A tryptophan, set in a helix beside a phenylalanine, was the most distinctive residue of the site examined on this bacterial polymerase beta nucleotidyltransferase domain-containing protein. The binder was a 124-residue nanobody. Every structure and binding effect below was a computed estimate, and nothing was measured.

Target sequence: MKGSQAKILEKSRPQTSVLDYSREELVALLREKLAAHPDVVQAFLHGSVAGGRAGAWSDLDLIIVARTAEPFIERARAFFNILEIGIPADILVYTPDEFAAMRALTTGFWKGFRENHIQLV

Starting nanobody: QVQLQESGGGLVQAGGSLRLSCAASGRTFDIYIMGWFRQAPGKEREFVAAVNLIRGTTYYADSVKGRFTISRDNAKNTVFLQMNSLKPEDTAVYYCAGTLPFERRFTASDFAYWGKGTQVTVSS

Folding the sequences together gives this model.
Amino acid sequence: MKGSQAKILEKSRPQTSVLDYSREELVALLREKLAAHPDVVQAFLHGSVAGGRAGAWSDLDLIIVARTAEPFIERARAFFNILEIGIPADILVYTPDEFAAMRALTTGFWKGFRENHIQLV
Amino acid sequence: QVQLQESGGGLVQAGGSLRLSCAASGRTFDIYIMGWFRQAPGKEREFVAAVNLIRGTTYYADSVKGRFTISRDNAKNTVFLQMNSLKPEDTAVYYCAGTLPFERRFTASDFAYWGKGTQVTVSS
């Protein structure tokens, strides 16, 4: 086997990584965490994990559709039980009306979402 | 229907400071990252700084690291760029920009919303 002489500069991966799980295991964990939230109407995993391109340092990219009166920027705090999985998450929370309007947009983000996501709820 | 409004530009001598503000109004749930680009005459628009509005992570172009600081006021949907130790090469129109999160680095094509720009002029 070809040995590497690469210099060891820092940690090669986080303590808990998306790579510690199969996608099926991650989906099951995420569904379990989301079950605590009866106001959730839909939820999706997207981004590199959903697309099969995740690395050791990848975040969980989540879109949650829920009934809420909170301002957009404050909504994610309600879902921080998801962080108990030990993997950083980018959590976007939309109302049903907001999501309906947003998913039709042609920007790169929403195009990417339409091409690659896994429905969780 | 997101509107971004810059303020705080002006004329300043080299070595001086300015603070730019950008207020977001309208439906701001399309904005997860806010930041600044600048464009000098005859040059392409270039990235300056950005902040992730939820996680608080900040990003800076190498040319401004240590001199510029980006910050935010969550209650007012406002982002600030504190520009210290200004140099003549910082002279440009500064644009506020906003977008949803993405994995790619900060190019102008990745930002969905733009302000009209504010002139910053640094004289010798």

Numbering ran sequentially along each chain, with no antibody scheme, and mutated positions always belonged to the binder. The starting design, which had no dependable modelled pose, served as the current lead.

As a variant of the current lead, L to E at position 53 with R to Q at position 55 was a weaker predicted binder. These CDR2 mutations added an acid and removed a positive charge. Neither design had a reliable pose, so contacts offered no explanation.

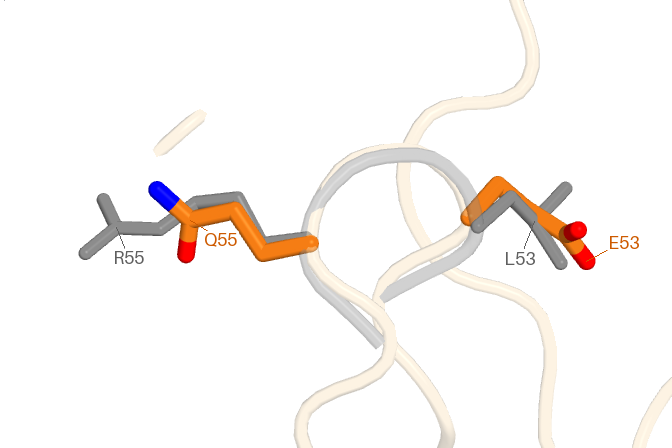
L to E at 53 and R to Q at 55, with the old binder laid onto the new pose, old side chains gray, new ones orange and no target residue (otherwise blue) near enough to draw. Dashes in these pictures mark polar contacts in a single prediction; only those that persist from model to model count as bonds in the text.

Combining L to W at position 53 with L to P at position 100 was flagged as probably looser than the current lead. The candidate put a bulky ring in CDR2 and a rigid residue in CDR3. Its placement remained uncertain, and both leucines stayed.

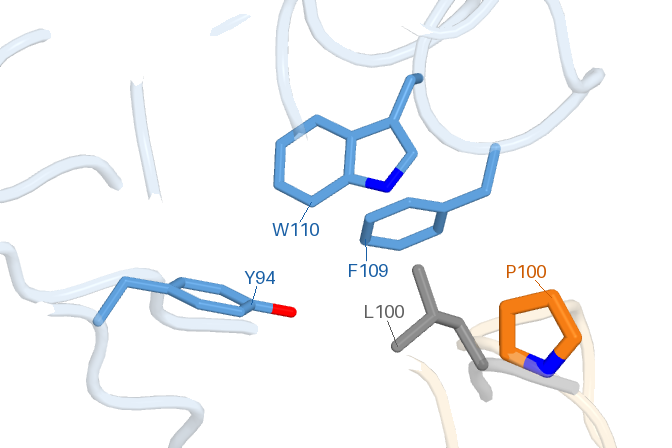
L to P at 100, with target Y94, F109 and W110.

With F to L at position 29 and F to A at position 102, the predicted grip on the target was tighter than before, and this candidate became the current lead. A credible pose appeared. In CDR1, L29 nestled against target F72, Y94, E98 and M102, and its backbone hydrogen-bonded to Y94. In CDR3, A102 made no consistent contact. Leucine plausibly suited this largely nonpolar patch, although removing the ring at 102 could also have mattered.

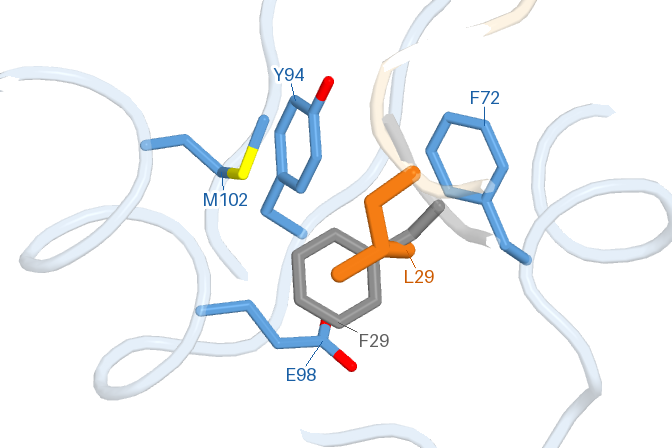
F to L at 29, with target F72, Y94, E98 and M102.

Once Y to K at position 32 and L to V at position 53 were introduced, the binder became much weaker in the prediction and lost its defined pose. In CDR1, Y32 had hydrogen-bonded to the backbone of target I91 and rested on L92, while binder L53 had grazed target I73. A charge beside that hydrophobic strand may have been costly, but the mutations were not separated.

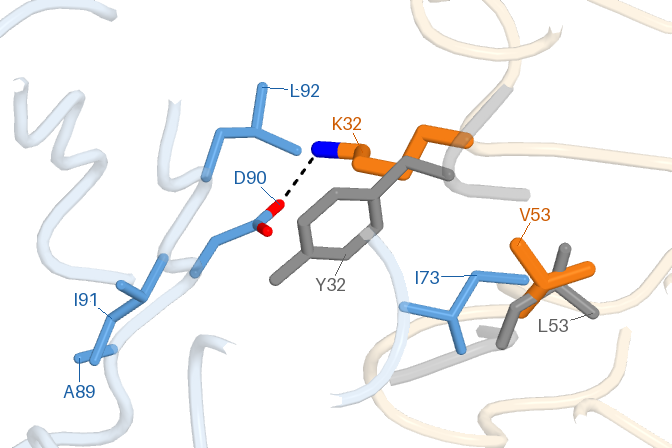
Y to K at 32 and L to V at 53, with target I73, D90, I91 and L92.

The bottom line on L to Q at position 53 with L to F at position 100 was far poorer predicted binding. Binder L100 had lain against target L92, F109 and W110, and no trustworthy pose remained. Phenylalanine may have crowded that hydrophobic cluster, or polar glutamine may have been a poor neighbour for target I73.

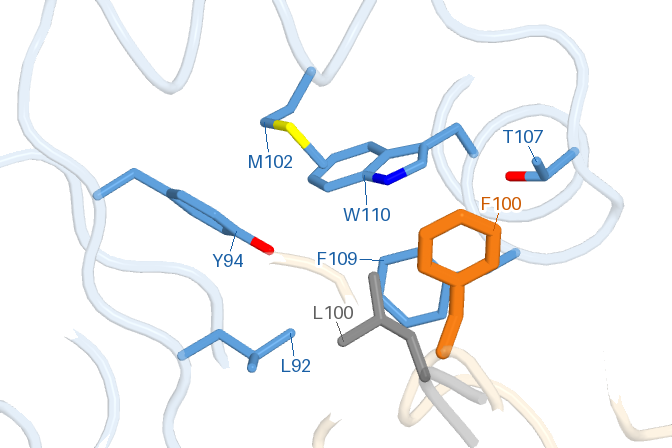
L to F at 100, with the variant laid onto the earlier pose beside target L92, F109 and W110.

The binder with D to E at position 30 and E to D at position 103 was a stronger predicted hit and became the current lead. Where D30 had touched target M102, the longer E30 also reached L105. In CDR3, E103 had hydrogen-bonded to target S48 but sat near the like charge of target D61. The shorter D103 only brushed S48 and avoided that approach. Extra packing, eased repulsion or both could have explained the gain.

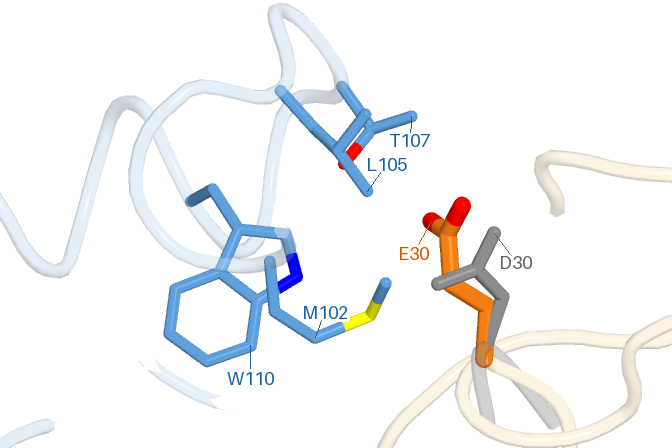
D to E at 30, with target M102, L105, T107 and W110.

As a variant of the current lead, L to P at position 29 with D to K at position 103 was a far weaker predicted binder, with no settled pose. Proline restricts the backbone and lacks an amide hydrogen, so it may have disturbed both the bond to target Y94 and the packing on F72, E98 and M102. The charge reversal at 103 could have contributed too.

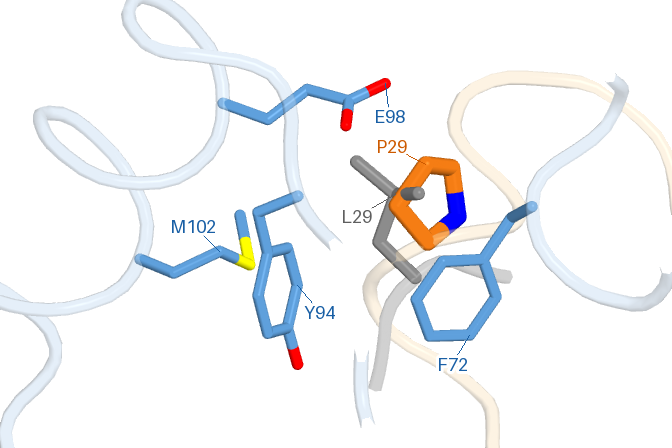
L to P at 29, with target F72, Y94, E98 and M102.

Pairing Y to F at position 32 with L to A at position 53 was flagged as probably much looser than the current lead. Without the hydroxyl, F32 lost the hydrogen bond and packing to target I91 and lay against D90 and L92. A53 still skimmed target I73. The ring may have been a liability without its polar anchor, though the smaller side chain at 53 confounded that reading.

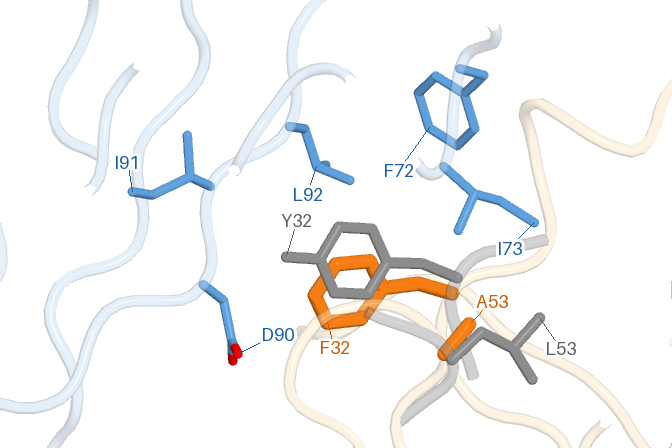
Y to F at 32 and L to A at 53, with target I73, D90, I91 and L92.

With E to F at position 30 and I to L at position 31, the modelled grip was far looser than before, and the pose became unreliable. Binder E30 had lain along target M102 and L105, while I31 had just reached target F72. Greater hydrophobicity at 30 was no guarantee of fit, and either reshaped side chain might have unsettled CDR1.

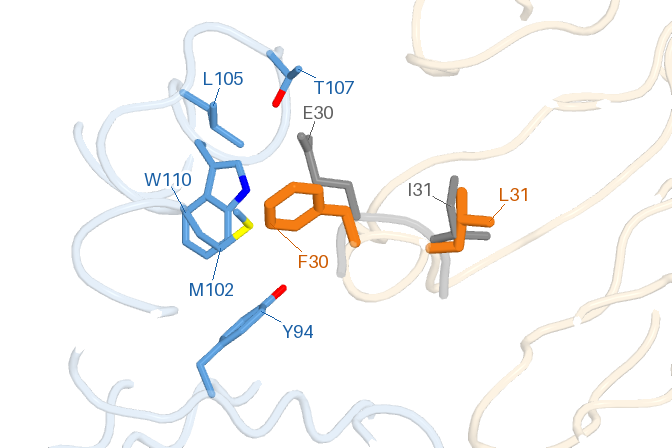
E to F at 30 and I to L at 31, with the variant laid onto the earlier pose near target Y94, M102 and L105.

Once L to G at position 29 was introduced, the binder was predicted to become much weaker. The backbone hydrogen bond to target Y94 survived, but packing on F72, E98 and M102 vanished, and binder Y32 stopped packing against target I91. This single mutation suggested that the leucine side chain was an anchor for which the backbone bond could not compensate. Glycine may also have loosened the loop.

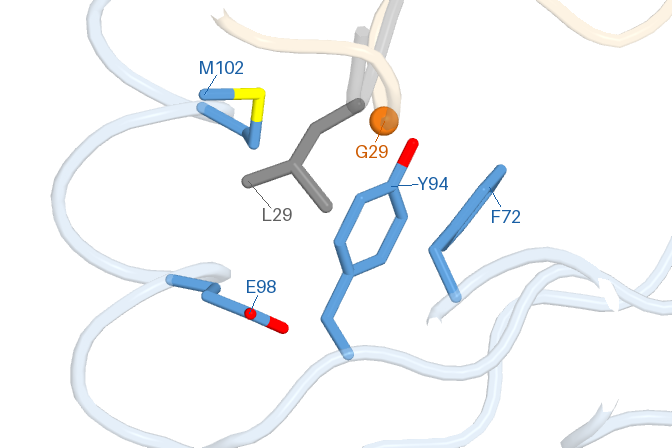
L to G at 29, with target F72, Y94, E98 and M102.

The bottom line on R to N at position 104 was essentially unchanged predicted binding. This CDR3 arginine had formed a salt bridge with target D59, whereas asparagine only glanced off target W57. The bridge apparently added little, as can happen when water competes for both charges. The current lead kept R104.

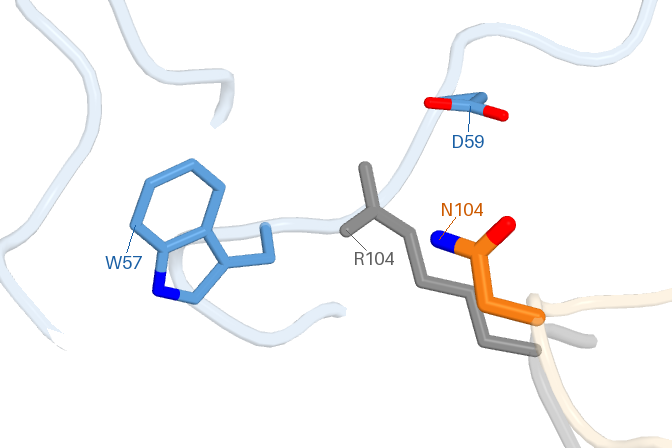
R to N at 104, with target W57 and D59.

The binder with A to V at position 112 was a weaker predicted hit than the current lead. Both versions of this CDR3 residue sat against target T107, and binder R55 even gained a hydrogen bond to the backbone of target A89. The contacts did not explain the decline, though branched valine may have needed more room than alanine.

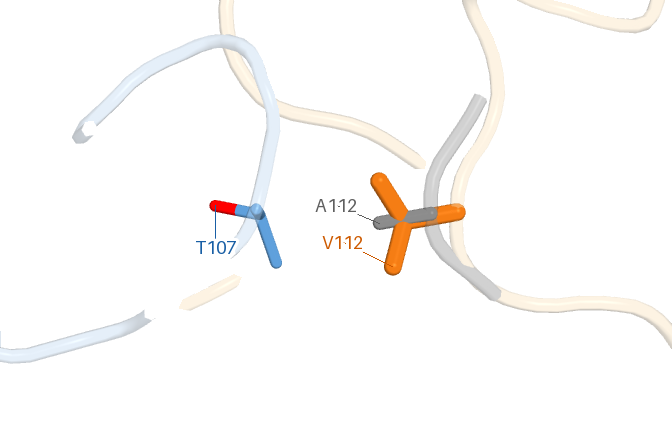
A to V at 112, with target T107.

As a variant of the current lead, L to T at position 53 was a weaker predicted binder. Threonine kept a faint touch on target I73. Elsewhere, binder R55 gained packing on target A89, while binder E30 lost target L105. A shorter, more polar residue seemed to shift the fit, with effects as far away as CDR1.

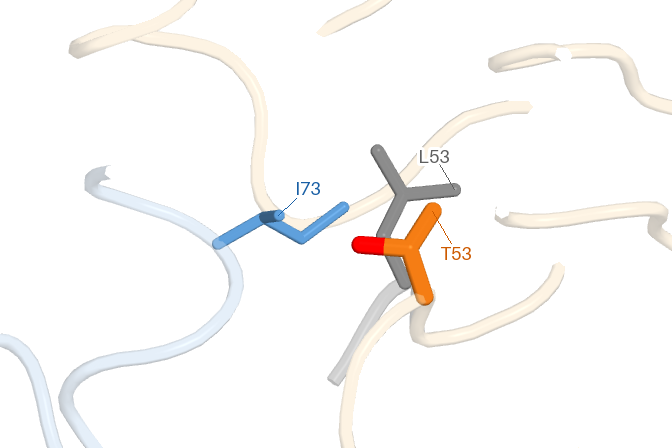
L to T at 53, with target I73.

Combining Y to D at position 32 with R to W at position 55 was flagged as probably far looser than the current lead, and no convincing pose emerged. Binder R55 had formed salt bridges with target D59 and D90, which tryptophan could not replace. Aspartate also exchanged the tyrosine that had rested on target I91 and L92 for an acid near D90. Either change could have spoiled the charge match.

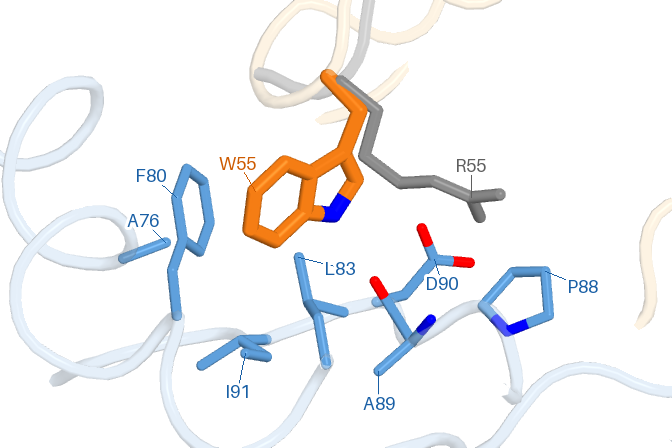
R to W at 55, with the variant laid onto the earlier pose near target P88, A89, D90 and I91.

With I to V at position 54 and L to I at position 100, the predicted grip was much looser than before, and the binder could no longer be placed with confidence. In CDR2, I54 had leaned on target I73, while binder L100 had met target L92, F109 and W110. Both mutations preserved hydrophobic character, which hinted that length or branching mattered at one or both positions.

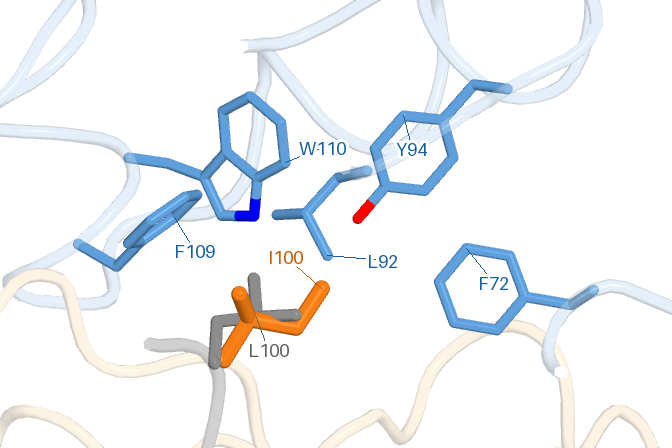
L to I at 100, with target L92, F109 and W110.

Once E to G at position 30 and Y to D at position 32 were introduced, the modelled binder became far weaker and had no dependable pose. Glycine removed the side chain that had reached target M102 and L105, and aspartate again put a charge by the strand bearing target I91 and L92. Both aspartate candidates fared badly, but each carried a second mutation.

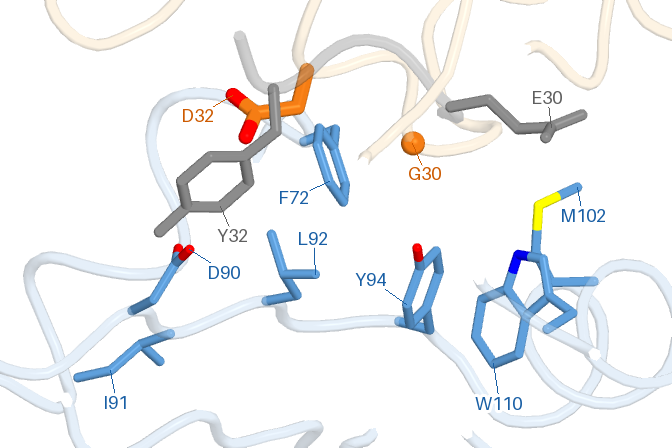
E to G at 30 and Y to D at 32, with target D90, I91, L92 and M102.

The bottom line on Y to V at position 32 was greatly improved predicted binding, and this candidate became the current lead. Valine gave up the tyrosine's hydrogen bond to target I91 and its packing on I91 and L92, settling against target F72 instead. The bond was therefore dispensable. A compact nonpolar side chain plausibly let CDR1 seat better, a reading consistent with the poor showing of candidates carrying charged K or D, or bulky F.

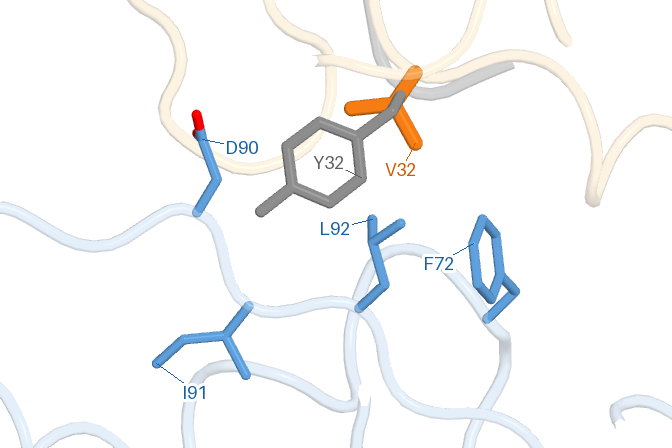
Y to V at 32, with target F72, D90, I91 and L92.

The binder with N to R at position 52 was a far weaker predicted hit than the current lead. In CDR2, N52 had only brushed target D90, whereas arginine formed a salt bridge with it, and binder V32 gained contact with target L92. These gains did not explain the loss. One possibility was that a second arginine crowded the acid already engaged by binder R55.

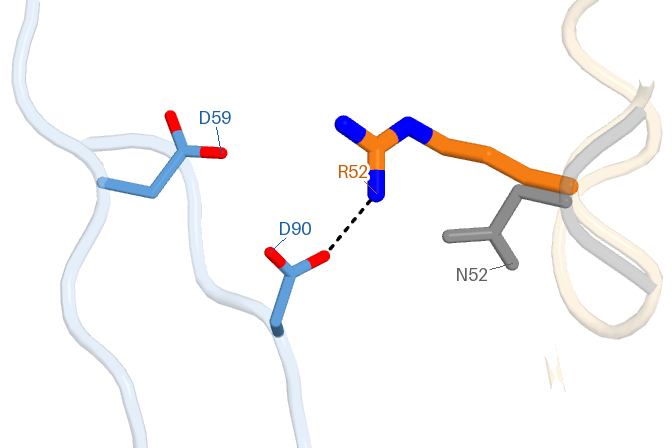
N to R at 52, with target D59 and D90.

The best design overall was the candidate that introduced V32. It carried F to L at position 29, D to E at 30, Y to V at 32, F to A at 102 and E to D at 103. It had a confidently modelled interface and was predicted to bind far better than the start.

Final nanobody: QVQLQESGGGLVQAGGSLRLSCAASGRTLEIVIMGWFRQAPGKEREFVAAVNLIRGTTYYADSVKGRFTISRDNAKNTVFLQMNSLKPEDTAVYYCAGTLPADRRFTASDFAYWGKGTQVTVSS

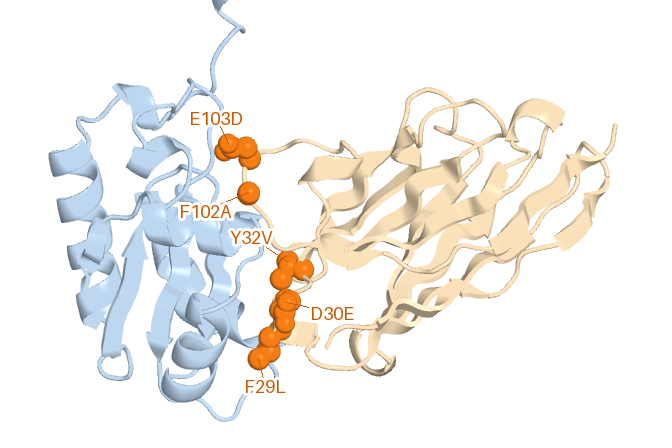
The whole final complex, with the target pale blue, the binder pale orange and side chains that differ from the start as orange spheres.

The predictions favored a binder that covered this target's hydrophobic patches with closely fitting aliphatic side chains. The clearest preferences lay in CDR1: leucine at 29 against target F72, E98 and M102, with its backbone bonded to Y94, and a small nonpolar valine at 32 against F72. Glutamate at 30, reaching target M102 and L105, had support only from paired mutations.

In CDR2, the favored design placed L53 and I54 on target I73, joined by framework N74, and used the positive R55 to pair with target D59 and D90. In CDR3, it set L100 on target F109 and W110, P101 on target D90 and L92, and a small A112 on target T107. N74 and P101 were never varied, and 54, 55 and 100 were never varied alone.

The predictions argued against glycine at 29, arginine at 52, threonine at 53 and valine at 112. Less directly, they disfavored proline at 29, charge or a large ring at 32, reshaping L100, and a long acid at 103 near target D61. Salt bridges were a poor guide, since one was lost at no evident cost and another arrived with a large predicted decline. Side chains of the appropriate size and shape appeared to matter more.